Student: The target is an ACT domain-containing protein: MIIKQLSVFLQNELGRLEEVTDILYKHSINISALCIAETAEYGVLRMIVSDIEKAAEVLKDEDFSVKITNVICMETPDVPGELHKALKVLSAQGINLSYMYGYSNGGTARLILKVSDPEKAMELLK

The starting nanobody, numbered sequentially along its chain, is: DVQLQESGGGLVQAGGSLRLSCAASGSITDFPLVGWWRQAPGKEREFVARIFGGRDTKLADSVKGRFTISIDSAENTLALQMNRLKPEDTAVYYCFALDDDEYWGQGTQVTVSS

Structure prediction before any mutation:
Amino acid sequence: MIIKQLSVFLQNELGRLEEVTDILYKHSINISALCIAETAEYGVLRMIVSDIEKAAEVLKDEDFSVKITNVICMETPDVPGELHKALKVLSAQGINLSYMYGYSNGGTARLILKVSDPEKAMELLK
Amino acid sequence: DVQLQESGGGLVQAGGSLRLSCAASGSITDFPLVGWWRQAPGKEREFVARIFGGRDTKLADSVKGRFTISIDSAENTLALQMNRLKPEDTAVYYCFALDDDEYWGQGTQVTVSS
């Protein structure tokens, strides 16, 4: 399904992640998934949160740069080749995958995918 | 869909100056990060300069004191002023913008003759 992701843009400084999580904690916002992508010049914290509109508001109030992005949340069997099959379907139809993160717990994988056309991707992956 | 287009490259003698400009199809100030990378022949693309959050600038050590990065909000452009150019500054210069996706321009050639 299509869900909203919160992206927080960070300079490469220790303690900035703790600051973000402290702000979210103080506003009773839960984080259900996250990943950090980092280069030498910046970091991007990507999160799935319980109240994205409030999360974006409170972080902006603290001078963080944030974006709300549509992403695909999907489950796939945690067996060899199943993710590859899904990705081949997308690439065959010209849908670009920018990044992906998720976790597998022994039977299914739960994945967050950023794609160029989320609505078309959802039709293809049904 | 974001498109970036560089201009201002060319051939210049060592010690000279060039000003690069990057036009964006969307508002340049909407990007959390904008900047310039360059790639010399046979080398990896390397960082030159960036603006974070519209005001926090960083330059690579090799260009500090010689290059200046700025945003012209009225023109909706990202600029790189390059002074005291050296032959080692010869490269293709790429405009970069970061939303949740990465956007690159097609690049503009800068050639510094000795």
């Amino acid at each position: 399904m299509i869900i909203k992701q919160l992206s927080v843009f960070l300079q490469n400084e220790l303690g900035r992640l703790e600051e973000v999580t402290d702000i979210l904690y103080k506003h009773s916002i839960n984080i259900s998934a996250l990943c950090i992508a980092e280069t030498a010049e910046y970091g991007v914290l990507r999160m799935i949160v319980s109240d994205i509109e409030k999360a974006a508001e409170v972080l902006k109030d603290e001078d963080f740069s944030v974006k709300i992005t549509n992403v695909i949340c999907m489950e796939t069997p945690d067996v060899p080749g199943e993710l590859h099959k899904a990705l081949k379907v997308l690439s065959a139809q010209g849908i670009n995958l920018s990044y992906m993160y998720g976790y597998s717990n022994g039977g299914t994988a739960r994945l967050i995918l950023k794609v160029s056309d989320p609505e078309k991707a959802m039709e293809l992956l049904k | 869909d974001v498109q970036l287009q560089e201009s201002g490259g060319g051939l210049v003698q060592a010690g000279g100056s060039l000003r690069l400009s990057c036009a964006a199809s969307g508002s340049i100030t909407d990007f959390p990060l904008v900047g310039w990378w360059r790639q010399a022949p046979g080398k990896e693309r390397e960082f030159v300069a960036r603006i974070f959050g519209g005001r926090d600038t960083k330059l690579a050590d090799s260009v500090k004191g010689r290059f200046t990065i700025s945003i012209d909000s009225a023109e909706n452009t990202l600029a790189l002023q390059m002074n005291r150019l050296k032959p080692e500054d010869t490269a293709v210069y790429y405009c970069f913008a970061l939303d949740d996706d990465e956007y690159w321009g097609q690049g503009t050639q800068v050639t510094v003759s000795s």

All structures and outcomes here are predictions, untested by experiment.

What do the CDR3 replacements D99I, D101Y and E102I do?

Tutor: The predicted effect is strongly negative. Originally, binder Asp99 touches target Lys67, Asp101 bonds to target Ser98 and Lys114, and Glu102 hydrogen-bonds to target Tyr42. The variant cannot be placed reliably, so blaming the lost acids is an inference. The starting design remains the incumbent.

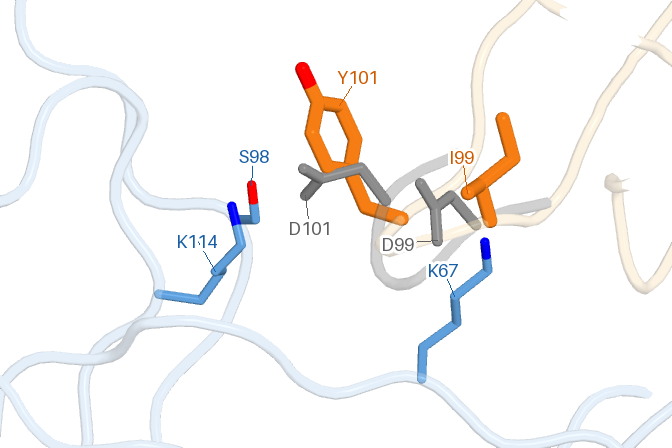
D101Y and D99I overlaid on the earlier pose, with old side chains gray, new ones orange, and target Lys67, Ser98 and Lys114 blue. Throughout, dashed lines are the polar contacts of just the one model drawn; the text counts only contacts that most of the models share.

Student: How about D30Q and L33K in CDR1?

Tutor: They are expected to hurt badly. Position 30 loses its backbone hydrogen bond to target Lys67, while position 33 trades packing against target Tyr42 for a salt bridge with Glu41. The binder shifts, and its framework Trp37 and Phe47 lose contact with that glutamate.

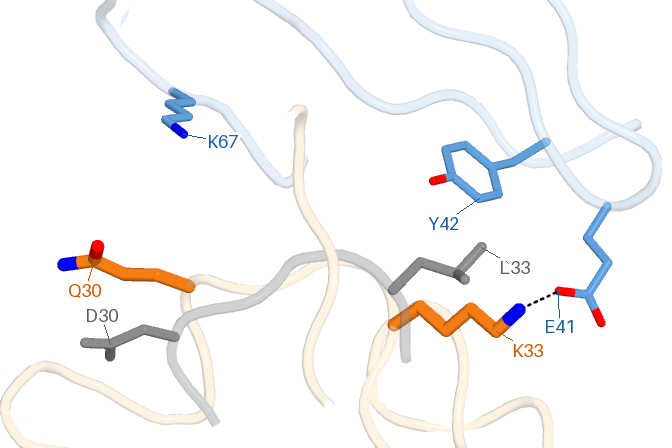
L33K and D30Q with target Glu41, Tyr42 and Lys67.

Student: And F52L in CDR2 with D101E?

Tutor: That pair is computed to be favorable and becomes the incumbent. Phe52 lies against target Phe9, Leu10 and Gln11; the smaller leucine keeps only Leu10. Glu101 retains the bonds to target Ser98 and Lys114, perhaps reaching them more comfortably, though neither replacement can be credited alone.

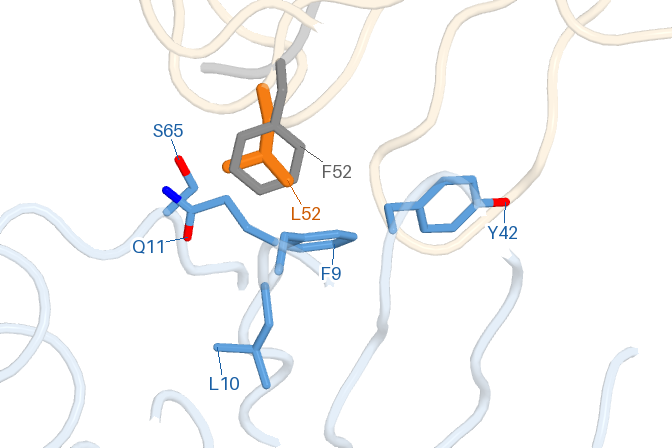
F52L with target Phe9, Leu10 and Gln11.

Student: What happens with T29D, P32M and T57I?

Tutor: The predicted effect is negative, so they are dropped. In CDR1, Met32 keeps proline's contact with target Phe9 but exchanges Lys67 for Ser65, and binder Asp30 loses its backbone bond to that lysine. Positions 29 and 57 make no lasting contact before or after.

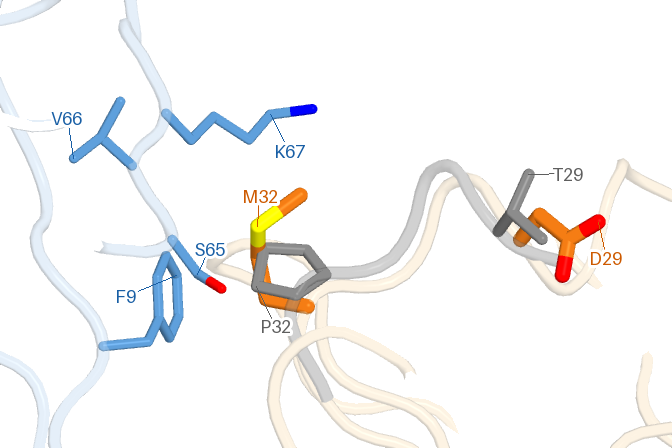
P32M and T29D with target Phe9, Ser65 and Lys67.

Student: What about T29S, L52F and D56S?

Tutor: This round is expected to hurt. Phe52 regains target Phe9 and Gln11, but shortening CDR2's Asp56 to serine removes a hydrogen bond to that glutamine, which may contribute. Ser29 stays out of the interface.

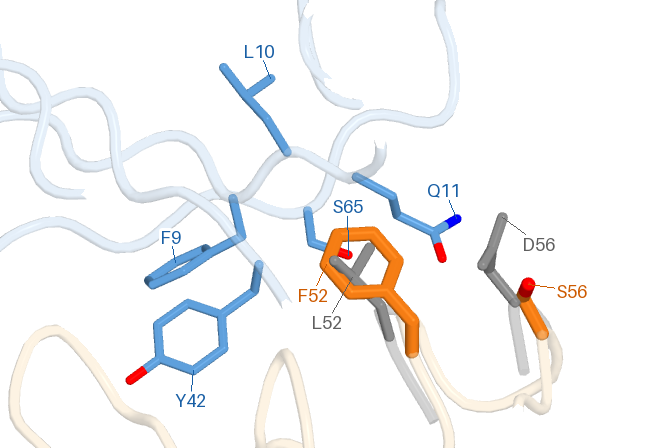
L52F and D56S with target Phe9, Leu10 and Gln11.

Student: Suppose L52F comes with G53R and L98W?

Tutor: The prediction is essentially unchanged, and the incumbent stays. In CDR3, Trp98 extends leucine's packing on target Phe9 and Tyr42 to Gly43 and Val44. However, binder Arg53 brings a positive charge near target Arg16, so gains and costs may cancel.

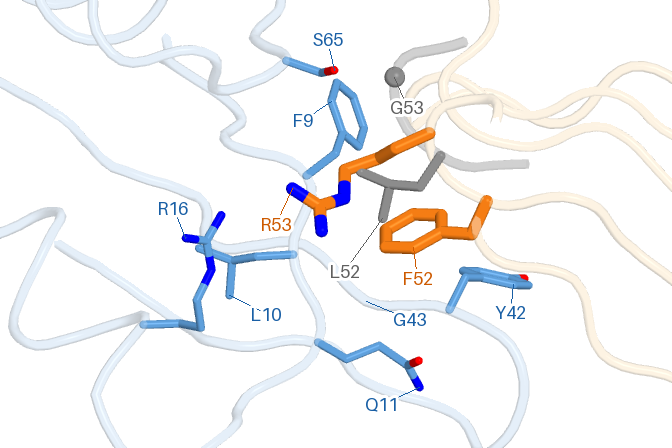
L52F and G53R with target Phe9, Leu10, Arg16 and Tyr42.

Student: How do P32M, L33M and R55K fare?

Tutor: Their predicted effect is positive, and all are carried forward. Met32 now spreads across target strand residues Ser7, Val8, Phe9, Val66 and Lys67, with a backbone hydrogen bond to Ser65. Met33 keeps target Tyr42 and adds Phe9, while Lys55 gives up arginine's salt bridge to target Asp63. Flexible, nonpolar methionine plausibly suits this surface, but P32M also appears in an unfavorable round, so context seems to matter.

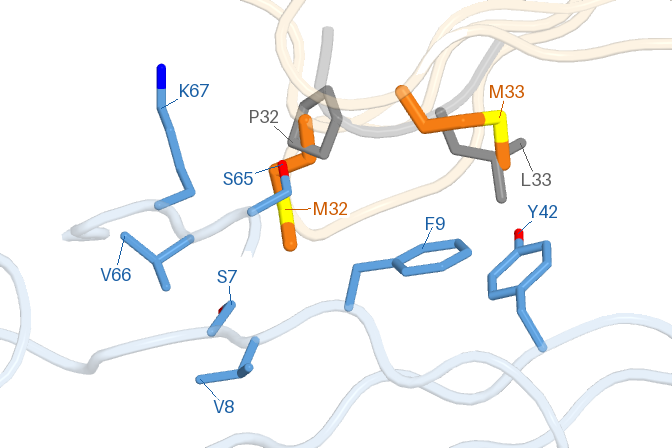
P32M and L33M with target Ser7, Val8, Phe9, Tyr42 and Lys67.

Student: What follows from R50G, D100I and E102P?

Tutor: They are computed to be highly unfavorable. Binder Asp100 hydrogen-bonds to target Gln5, Ser7 and Tyr99 and forms a salt bridge with Arg46. Isoleucine's side chain can do neither and rests against target Thr69 and Lys114. The hydrogen bonds from Arg50 to target Gln11 and from Glu102 to target Tyr42 also vanish.

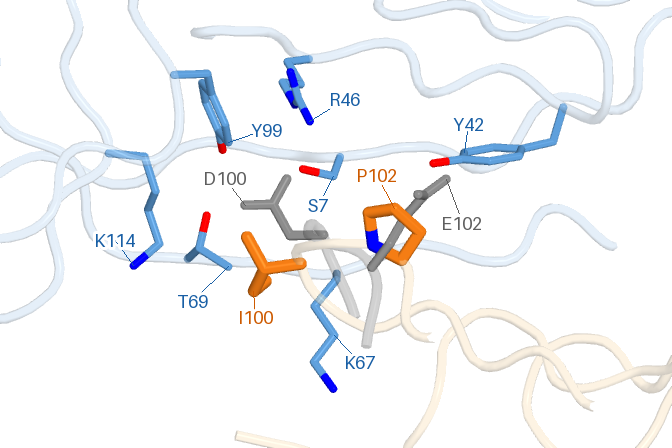
D100I and E102P with target Ser7, Tyr42, Arg46 and Tyr99.

Student: What if M32P, L52F and E101D restore the starting residues there?

Tutor: That is expected to hurt greatly. Of methionine's broad patch, proline keeps only target Phe9 and Lys67. It also lacks a backbone NH, which may explain the lost bond to target Ser65. Phe52 touches more than leucine does, and Asp101 keeps its polar partners, but apparently neither compensates.

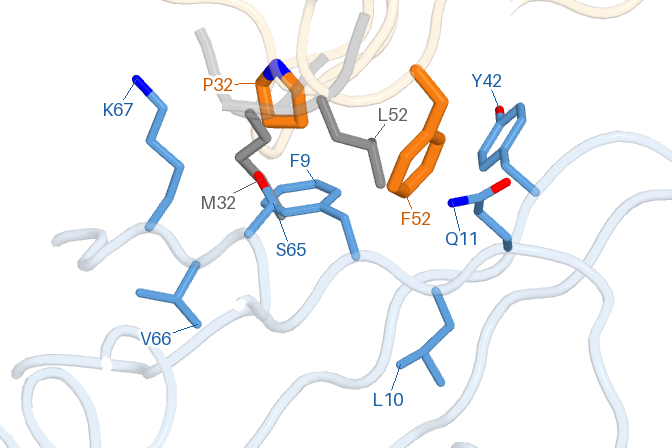
M32P and L52F with target Phe9, Ser65, Val66 and Lys67.

Student: And T29D, F31L and G53S?

Tutor: These are expected to help, giving a new incumbent. Where CDR2's Gly53 only grazes target Ser65, serine hydrogen-bonds to it. That is a plausible source of the gain, although positions 29 and 31, with no steady contact before or after, could influence CDR1's shape.

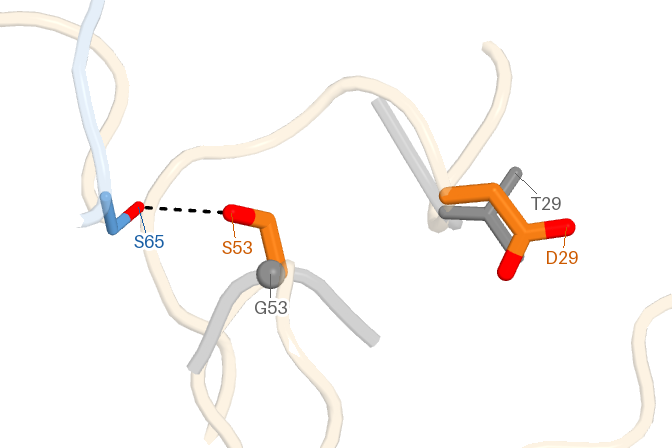
G53S and T29D with target Ser65.

Student: What do M32P, L52F and E101D do to this incumbent?

Tutor: Again the predicted effect is strongly negative. Packing at position 32 shrinks as before, and binder Ser53 and Arg50 lose their hydrogen bonds to target Ser65 and Gln11, respectively.

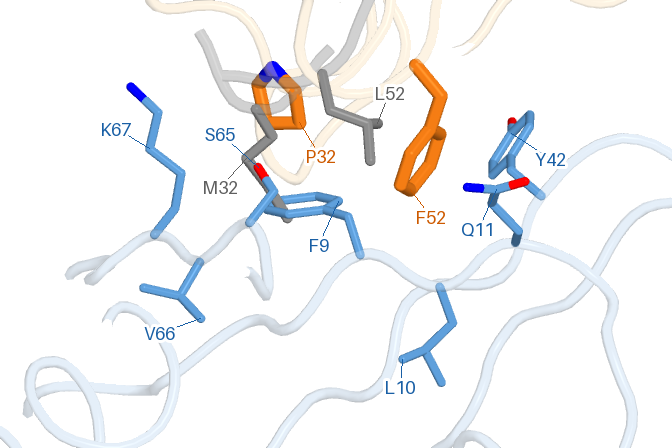
M32P and L52F with target Phe9, Gln11, Ser65 and Lys67.

Student: How about F96S, D99Y and E101D in CDR3?

Tutor: The set is computed to be very unfavorable. Small Ser96 loses phenylalanine's packing against target Tyr42. The new tyrosine touches target Lys67 but cannot form the salt bridge, and Asp101 loses the bridge to target Lys114. Aspartate makes that bridge in other designs, so its shorter reach is not the whole explanation.

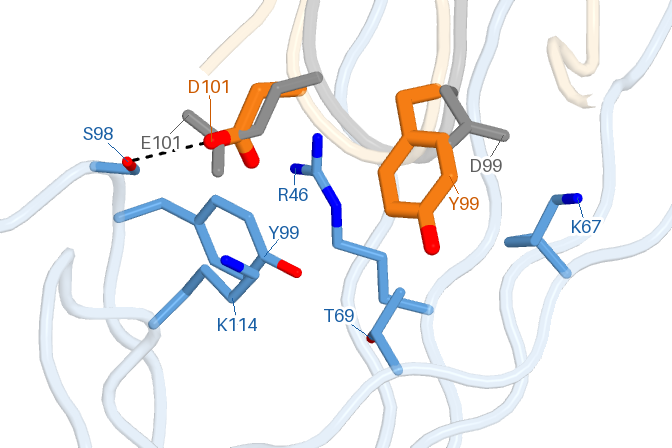
E101D and D99Y with target Lys67, Ser98, Tyr99 and Lys114.

Student: What comes of M32S, D100I and E101Y?

Tutor: A large negative effect is predicted, and no dependable pose emerges. The replacements remove methionine's nonpolar bulk and the acids facing target Arg46 and Lys114, probably stripping several anchors at once.

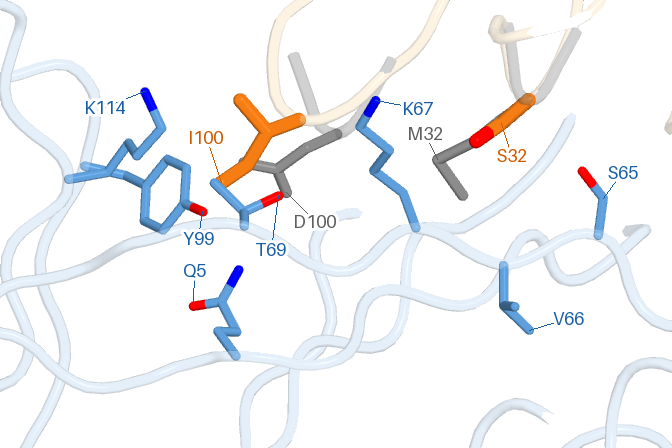
D100I and M32S overlaid on the earlier pose, with target Gln5, Ser65, Lys67 and Tyr99.

Student: And R50F with D99E?

Tutor: They are expected to hurt considerably. Glu99 preserves the salt bridge to target Lys67, but Phe50 loses arginine's hydrogen bond to target Gln11 and merely brushes Glu41. Binder Met32 also loses target Ser7, Val8 and its bond to Ser65, suggesting that the disturbance spreads.

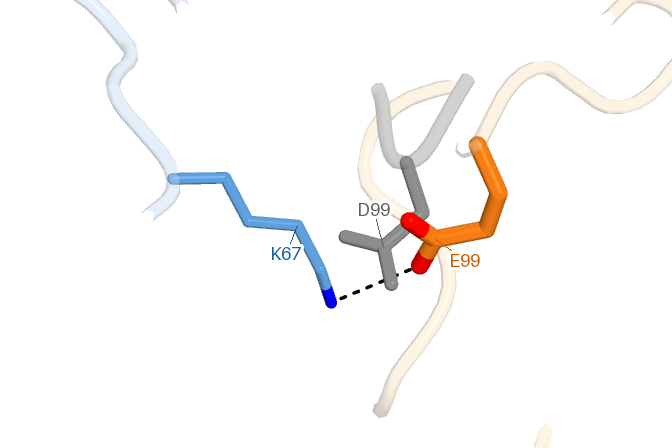
D99E with target Lys67.

Student: What about K58A, D99R and D100E?

Tutor: This round is computed to be strongly unfavorable. Arg99 puts a positive charge against target Lys67, ending that salt bridge. Glu100 keeps the backbone bond to target Arg46 but loses the salt bridge, and bonds to target Thr69 instead of Gln5, Ser7 and Tyr99. Length therefore seems to matter alongside charge. Ala58 removes only glancing contacts.

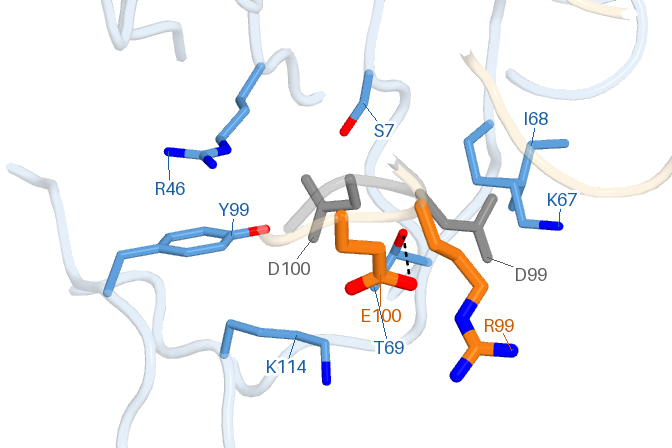
D100E and D99R with target Ser7, Arg46, Lys67 and Thr69.

Student: How do F96Y and E102D fare?

Tutor: The predicted effect is negative. Tyr96 keeps the packing against target Tyr42 and adds a hydrogen bond, but the shorter Asp102 loses glutamate's bond to the same residue, possibly the greater cost.

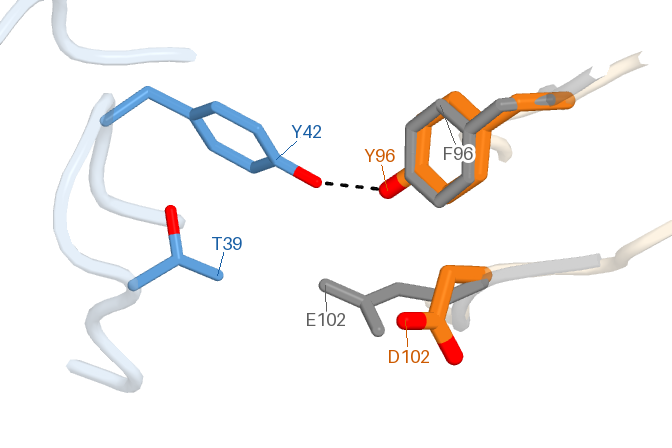
F96Y and E102D with target Thr39 and Tyr42.

Student: Which design comes out best overall?

Tutor: The incumbent carrying T29D, F31L, P32M, L33M, F52L, G53S, R55K and D101E, whose combined predicted effect is strongly positive: DVQLQESGGGLVQAGGSLRLSCAASGSIDDLMMVGWWRQAPGKEREFVARILSGKDTKLADSVKGRFTISIDSAENTLALQMNRLKPEDTAVYYCFALDDEEYWGQGTQVTVSS

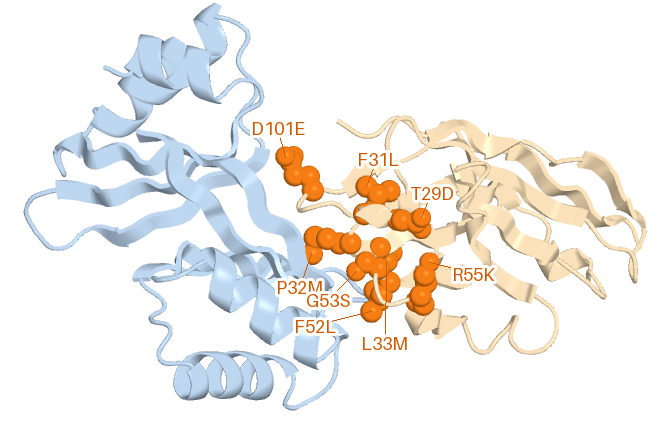
The final complex, with the target pale blue, the binder pale orange, and side chains that differ from the start as orange spheres.

Student: So what does this target want from a binder?

Tutor: The predictions favor an acidic CDR3: Asp99 against target Lys67, Asp100 among target Gln5, Ser7, Arg46 and Tyr99, Glu101 at target Ser98 and Lys114, and Glu102 reaching target Tyr42.

They also favor nonpolar packing, with Met32 across the target's strands, Leu52 on target Phe9, and binder Met33, Trp37, Phe96 and Leu98 around target Tyr42. In CDR2, Arg50 and a small, polar Ser53 supply hydrogen bonds to target Gln11 and Ser65.

They disfavor combinations that remove the CDR3 acids, lengthen Asp100, shorten Glu102, restore Pro32, put lysine at 33, or give up Arg50 or Phe96. Because every round changes several residues, each single-position preference remains an inference.